# Shaping a minibinder against NADP-dependent malic enzyme

A lysine stands out on this face of NADP-dependent malic enzyme, holding a positive charge on a helix beside a methionine, a leucine and two phenylalanines. Nearby strands offer valines, isoleucines and backbone groups available for hydrogen bonding.

The target sequence: MNDDLDSTTKQEALNYHSRGGKPGKISIMPTKPLSTQYDLSLAYSPGVAAPCLEIAKNPEVVYDYTAKSNCVAVISNGTAVLGLGNIGPLAAKPVMEGKAVLFKRFADIDAVDIEVGTENIEILSMQ

The starting minibinder: ELKLKDLTSVAQVTPPSKDLGKAKFLVIDRNGMPRFVTFEELPKEVRKYVEKRVKEGKRGRFAINIDGVETEEEVEKMMELSDKYQDLL

Co-folded model of the target and the binder:
Amino acid sequence: MNDDLDSTTKQEALNYHSRGGKPGKISIMPTKPLSTQYDLSLAYSPGVAAPCLEIAKNPEVVYDYTAKSNCVAVISNGTAVLGLGNIGPLAAKPVMEGKAVLFKRFADIDAVDIEVGTENIEILSMQ
Amino acid sequence: ELKLKDLTSVAQVTPPSKDLGKAKFLVIDRNGMPRFVTFEELPKEVRKYVEKRVKEGKRGRFAINIDGVETEEEVEKMMELSDKYQDLL
């Protein structure tokens, strides 16, 4: 029998990825309080102008005031995905989300997975 | 040292710095197992581009998908693409 993933495990995995009202494994979480109007005035208008102006004056401080310091981009074109071969960029997304949650769980890295077509990667890398 | 074929991902845990002896990385192997490694344990192709990022003064960490990556040139492309998109984040 050539069954690498039995039907019970398949169904449990599909359910895992779709359940709970939020499909997939990644969500955005603010790192600062947002429960009062004062919080909102710091997080956005007008308080957000302060770090914007500091960054405009010295771009290096973007790493002090924004998530750029902990954020990484992980690129895939859907080729050679976990032994499944070239399954395309959309089909690679659960695997890329899997890597992102491991990066968060074990290294506290915020990864943005980006799936692109093969020609798009080649065009972008040439620029 | 690890080989490219043994890994699917590499991410830099510690901020980039000239002191590579203190650098820490997270790798994910073909069994999906994460492991912390030192700079010297990285595949040589990855080490080369970590050094290049330090020489170029890159301030951000990186993470690359290297599933199916077999050559130094492919590592370079994945690293450059990651840096390009990361500059946009």

The binder's strands initially cover target Lys99, Phe103 and Phe106, while its second helix lies against target Ile75 and Ile114. All structures and binding effects here are computed predictions, not laboratory measurements. Each step edits the parent, the best binder so far.

## Step 1

Should the combination of p.Arg61Phe, p.Tyr85His and p.Asp87Thr be avoided? Yes, predicted binding drops sharply, and the parent stays.

In the parent, loop residue Arg61 hydrogen-bonds to target Ser69 and Asn70, Tyr85 rests on target Ile75, Ile114 and Leu124, and the backbone of Asp87 bonds to target Lys68. The variant cannot be placed reliably. Lost hydrogen bonds or poorer hydrophobic packing could be responsible, but no edit is isolated.

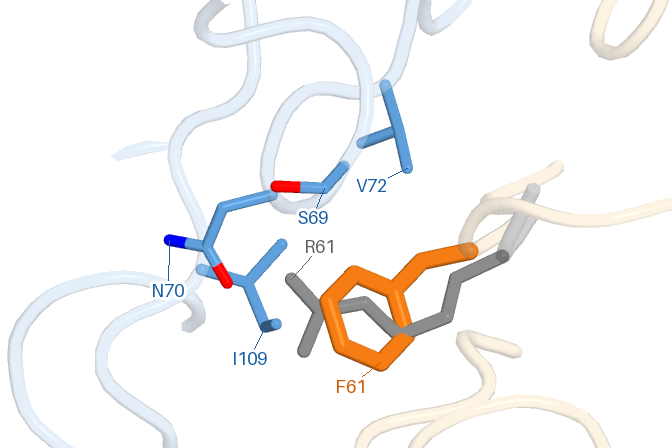
The p.Arg61Phe edit, old side chain gray and new orange, with target Ser69, Asn70, Val72 and Ile109 in blue. Only one of the repeated predictions is pictured each time, with dashes for its possible hydrogen bonds; a bond that most other predictions lack is treated as absent in the text.

## Step 2

Does the binder gain or lose affinity with p.Ser9Ala, p.Asn65Asp, p.Met78Gln and p.Ser82Ala? Neither, by prediction, so the parent is kept.

Binder Asp65 forms a salt bridge with target Lys99 and a hydrogen bond with target Ser76, while binder Gln78 bonds to the target backbone. Both serines' hydrogen bonds disappear, so gains and losses may cancel.

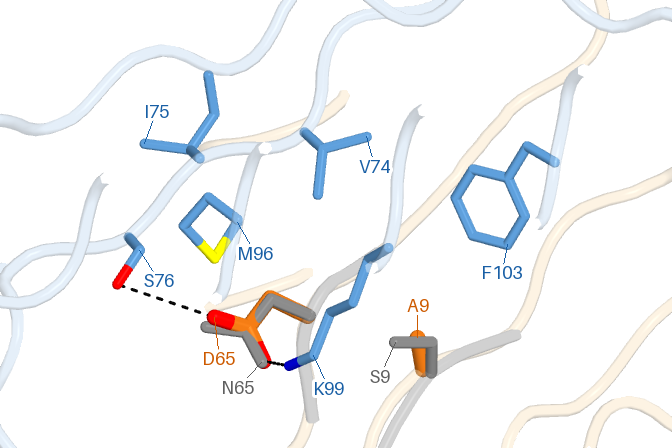
The p.Asn65Asp and p.Ser9Ala edits beside target Ser76, Met96, Lys99 and Phe103.

## Step 3

Would a variant with p.Phe36His and p.Tyr85Phe outcompete the parent? Plausibly yes: it is predicted to bind better and becomes the parent.

On the binder's third strand, Phe36 only grazes target Phe106, whereas His36 packs against it and hydrogen-bonds to its backbone. Binder Phe85 keeps tyrosine's hydrophobic partners, which may prefer a ring without a hydroxyl. Either edit could supply the gain.

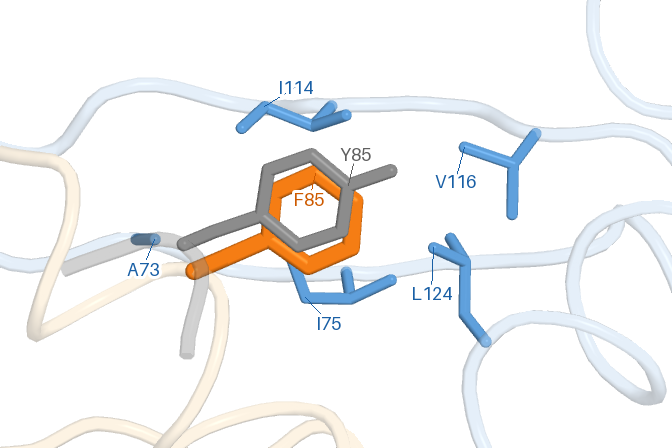
The p.Tyr85Phe edit among target Ile75, Ile114, Val116 and Leu124.

## Step 4

Should we steer clear of p.Ser9Ala, p.Leu20Asp and p.Ser82Ala? No, together they boost predicted binding, and all carry forward.

On the binder's first strand, Ala9 packs against target Lys99 where serine made a hydrogen bond. That lysine gains a hydrogen bond with binder Thr8 and a salt bridge with binder Asp67, an arrangement that may suit both its hydrocarbon stem and its charged tip. Binder Asp20 has no lasting contact, and Ala82 only brushes the target.

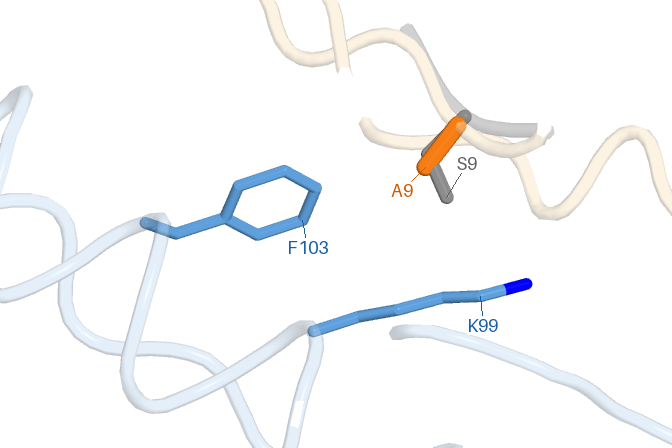
The p.Ser9Ala edit beside target Lys99 and Phe103.

## Step 5

Can you tell whether p.Asn65Asp, p.Ala82Met, p.Lys84Ser and p.Phe85Tyr raise or lower affinity? They lower predicted affinity greatly and are discarded.

Binder Asp65 pairs with target Lys99 but loses asparagine's bond to the backbone of target Ile75, and binder Thr8 loses contacts with the lysine. In the binder's helix, Ser84 and Tyr85 both let go of target Leu124, while Met82 adds little. These losses plausibly add up.

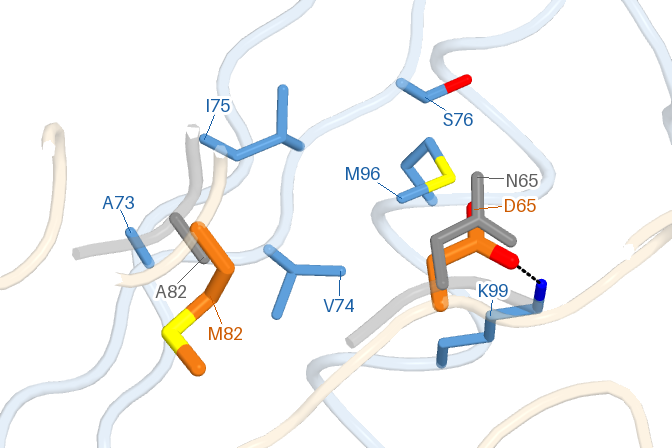
The p.Asn65Asp and p.Ala82Met edits near target Ala73, Ile75, Met96 and Lys99.

## Step 6

Would p.Ala11Phe, p.Phe85Asp, p.Asp87Gln and p.Leu89Val help the binder outcompete its parent? No, it is expected to lose badly, and the parent stands.

No dependable bound arrangement emerges. In the parent, Ala11 meets target Phe103, while Phe85 and Leu89 cover the target's strands. Putting a charge among the hydrophobic partners of binder position 85 is a likely cost, though the other edits may contribute.

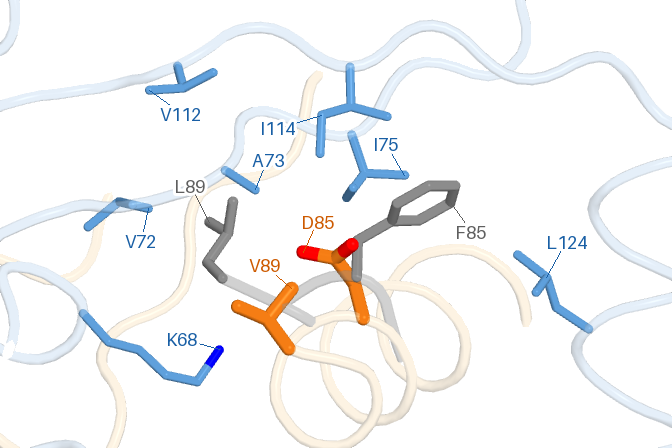
The p.Phe85Asp and p.Leu89Val edits with target Val72, Ala73, Ile75 and Ile114.

## Step 7

Is the set p.Ile28Val, p.Pro34Lys and p.Phe62Val one to avoid? Yes, modelled binding falls steeply, so it is dropped.

On the binder's second strand, Ile28 spans target Lys99, Leu102 and Phe103, but the shorter valine reaches only Leu102. Binder positions 34 and 62 keep their contacts. Thinner packing is one possible cause, and a disturbed binder fold is another.

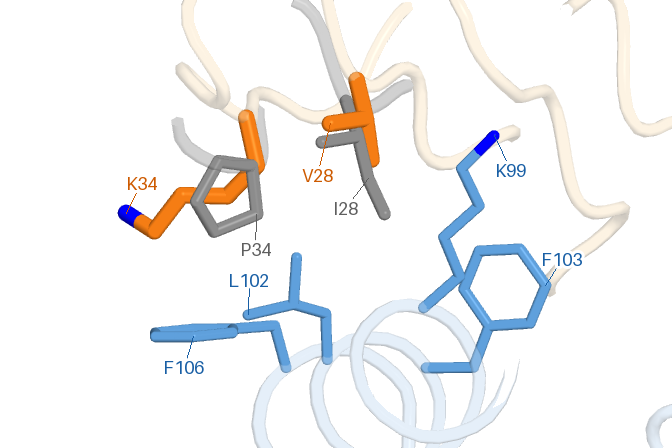
The p.Ile28Val and p.Pro34Lys edits against target Lys99, Leu102, Phe103 and Phe106.

## Step 8

Which way does p.Met78Ala move affinity? Neither way appreciably, in the prediction, and the parent remains.

Met78, in the binder's second helix, only skims target Ile75, so alanine probably gives up little. New packing of binder Thr8 and Arg30 against target Leu82 brings no evident advantage.

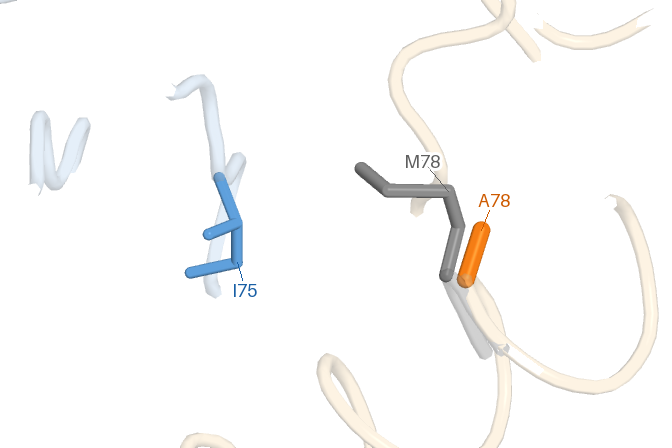
The p.Met78Ala edit beside target Ile75.

## Step 9

Would a binder with p.Asp20Leu, p.His36Ile, p.Asn65Asp and p.Leu81Ile beat the parent to the target? Plausibly not: its computed binding is weaker, and it is set aside.

The side chain of binder Ile36 cannot make histidine's hydrogen bond to target Phe106. Binder Asp65 gains a salt bridge to target Lys99 as binder Asp67 loses its own, suggesting that the extra acid merely swaps partners. Binder Ile81 keeps most of leucine's packing.

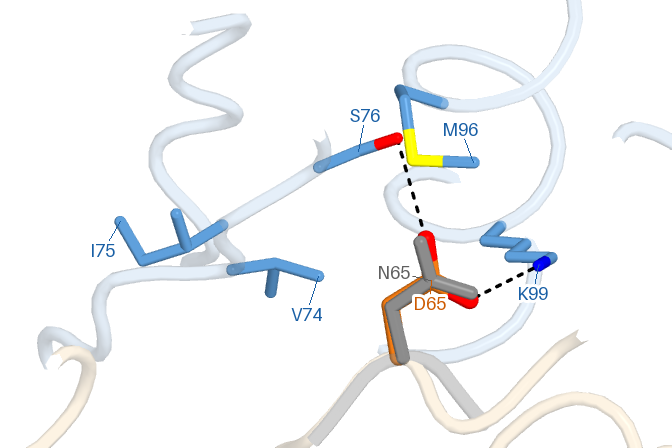
The p.Asn65Asp edit among target Ile75, Ser76, Met96 and Lys99.

## Step 10

Should p.Glu80Lys be avoided? Not necessarily; it is predicted to be neutral, though it is not carried forward.

Binder Glu80 has no stable target contact, and lysine just reaches target Ser125. Reversing a charge probably matters little at this fringe.

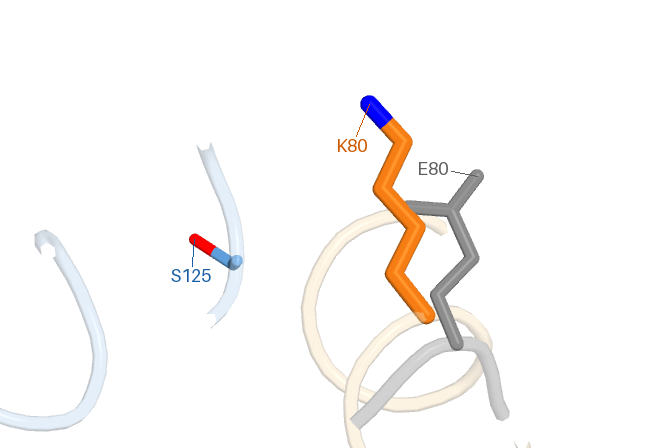
The p.Glu80Lys edit near target Ser125.

## Step 11

Is affinity gained or lost with p.Ala23Glu and p.Met78Ala? Predicted affinity is lost, so the parent holds.

Binder loop position 23 has no persistent target contact before or after, and Ala78 gives up only a light touch on target Ile75. Since p.Met78Ala alone is neutral on this parent, suspicion falls on the glutamate or the pairing, but the contacts offer no explanation.

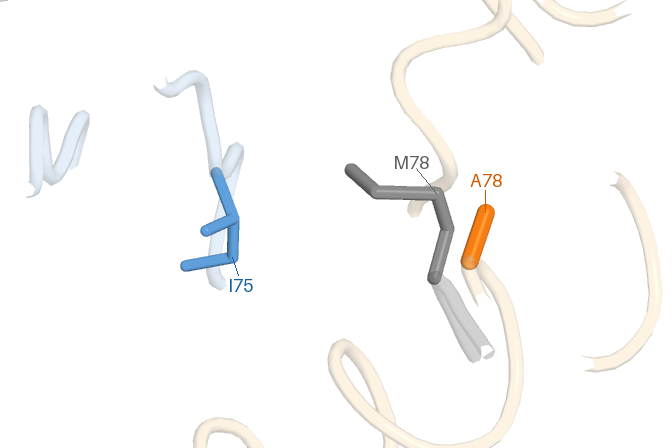
The p.Met78Ala edit with target Ile75.

## Step 12

Would p.Val50Ala, p.Val69Ala, p.Lys77Leu and p.Ala82Ser give an edge over the parent? Yes, the prediction favors this variant, which becomes the parent.

Binder Ala69 and Leu77 now brush target Ala80 and Ser125, respectively, while contacts at binder positions 50 and 82 are unchanged. Binder Phe85 also reaches target Val116. The helix may be better seated, but no single edit can take credit.

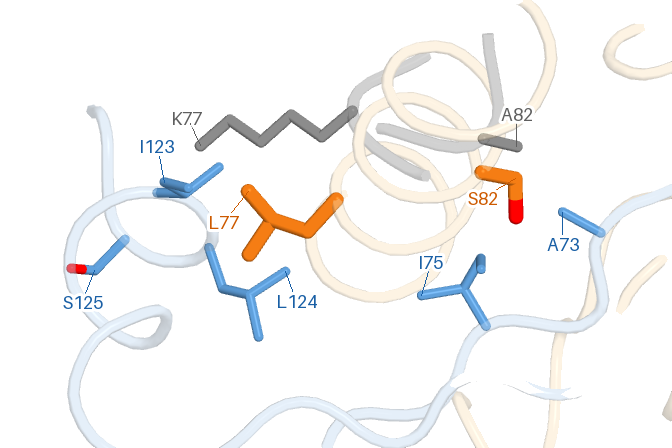
The p.Lys77Leu and p.Ala82Ser edits near target Ala73, Ile75, Leu124 and Ser125.

## Step 13

Should we avoid combining p.Ala63Pro, p.Ser82His and p.Leu88Ala? Yes, computed binding is far weaker, and we keep the parent.

On the binder's fourth strand, Pro63 retains target Val72 but loses target Phe103. Proline lacks a backbone NH and may distort the strand. Binder His82 gains a hydrogen bond and packing with target Ile75, yet binder Phe85 and Leu89 lose target Val116 and Val112, hinting at a shifted helix.

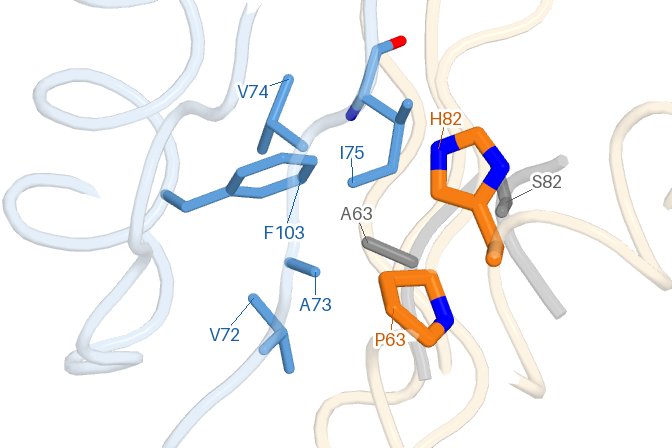
The p.Ala63Pro and p.Ser82His edits beside target Val72, Ile75 and Phe103.

## Step 14

On the present parent, does p.Met78Ala gain or lose affinity? It gains predicted affinity and is adopted.

Binder Met78 now grazes target Ile75, Ser76 and Asn77. Alanine withdraws from them, and binder Asp67 recovers a hydrogen bond to the backbone of target Leu82, while binder Thr8 loses a backbone bond to target Lys99. Trimming may relieve crowding absent in step 8: an edit's effect depends on its surroundings.

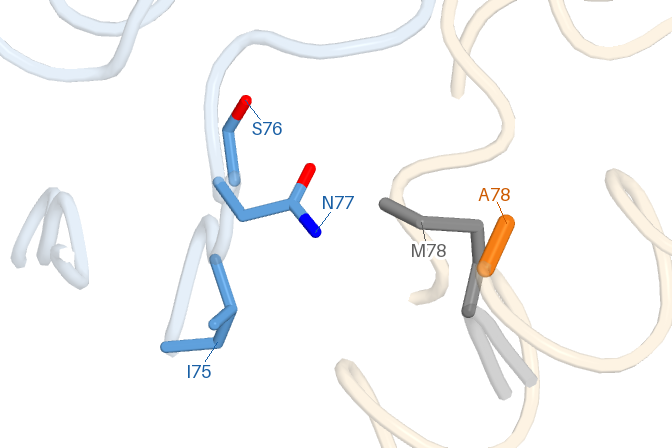
The p.Met78Ala edit beside target Ile75, Ser76 and Asn77.

## Step 15

Would the p.Leu89Arg variant outcompete the parent? No, it is predicted to lose, so leucine stays.

The binder's terminal Leu89 nestles against target Cys71, Val72, Ala73 and Val112, with its backbone bonded to target Lys68. Arginine holds none of these contacts, presumably because its charge suits this hydrophobic patch poorly.

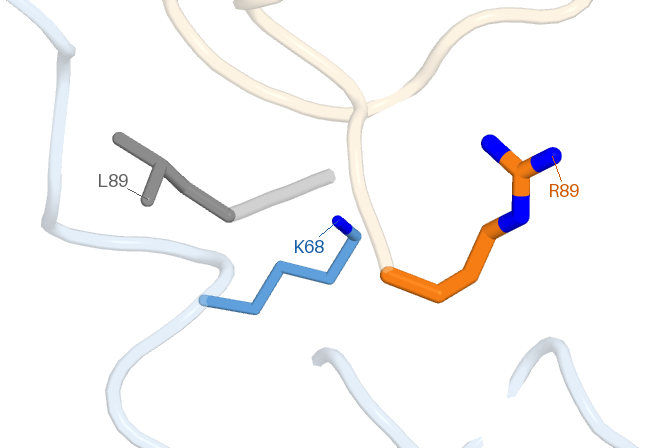
The p.Leu89Arg edit near target Lys68, with the old binder overlaid on the new pose.

## Step 16

Should the pair p.Ala9Leu and p.Leu77Thr be avoided? Yes, predicted binding drops heavily, and neither is kept.

Binder Leu9 still meets target Lys99 and Phe103, but binder Ile28 loses that phenylalanine, and binder Leu26 and His36 lose target Ala107. The larger side chain may prop the sheet away. Binder Thr77 also gives up leucine's packing on target Ile121, so either edit could be responsible.

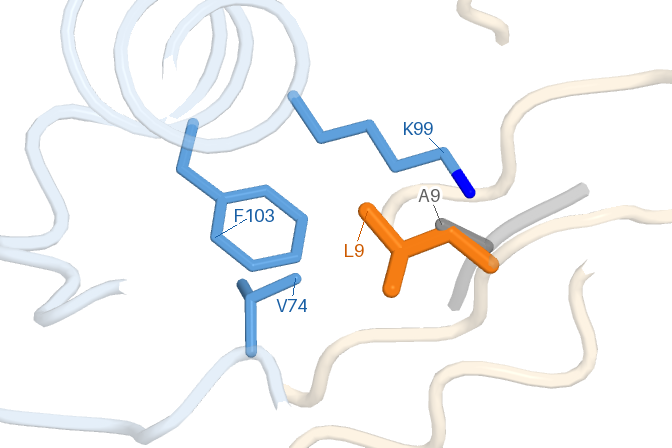
The p.Ala9Leu edit among target Val74, Lys99 and Phe103.

## What this target wants

The best design comes from step 14 and is predicted to bind far better than the start, with a confidently modelled interface.

Its sequence: ELKLKDLTAVAQVTPPSKDDGKAKFLVIDRNGMPRHVTFEELPKEVRKYAEKRVKEGKRGRFAINIDGAETEEEVELAMELSDKFQDLL

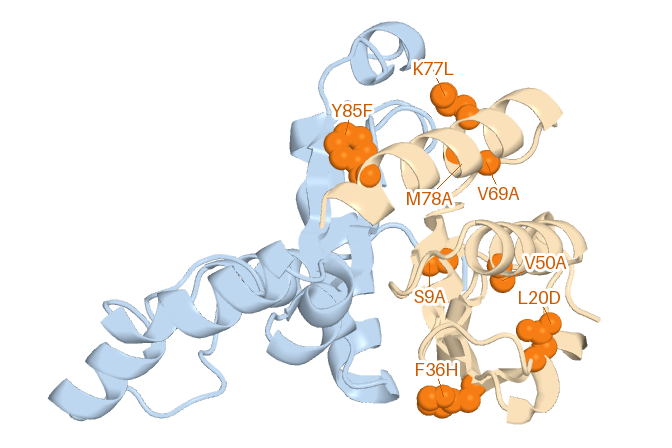
The final complex, target pale blue and binder pale orange, with side chains that differ from the start as orange spheres.

Along the target helix, the predictions favor small binder residues, Ala9 and Ala11, beside the larger hydrophobic Leu26 and Ile28, all covering target Phe103. Binder His36 bonds to the backbone of target Phe106, and binder Thr8, Asn65 and Asp67 surround target Lys99 with two neutral polar groups and one acid. No variant with a second acid at binder position 65 improves on its parent.

Across the target's strands and nearby Ile121, the predictions favor hydrophobic binder residues Leu77, Leu81, Phe85 and Leu89, with a small Ala78 in the final setting. Binder Arg59 and Arg61 supply polar contacts at the rim.

The clearest thing to avoid is arginine at binder position 89. Less certainly, because the edits come in groups, the predictions disfavor polar or charged residues at binder position 85, bulk at 9, a shorter side chain at 28 and proline at 63.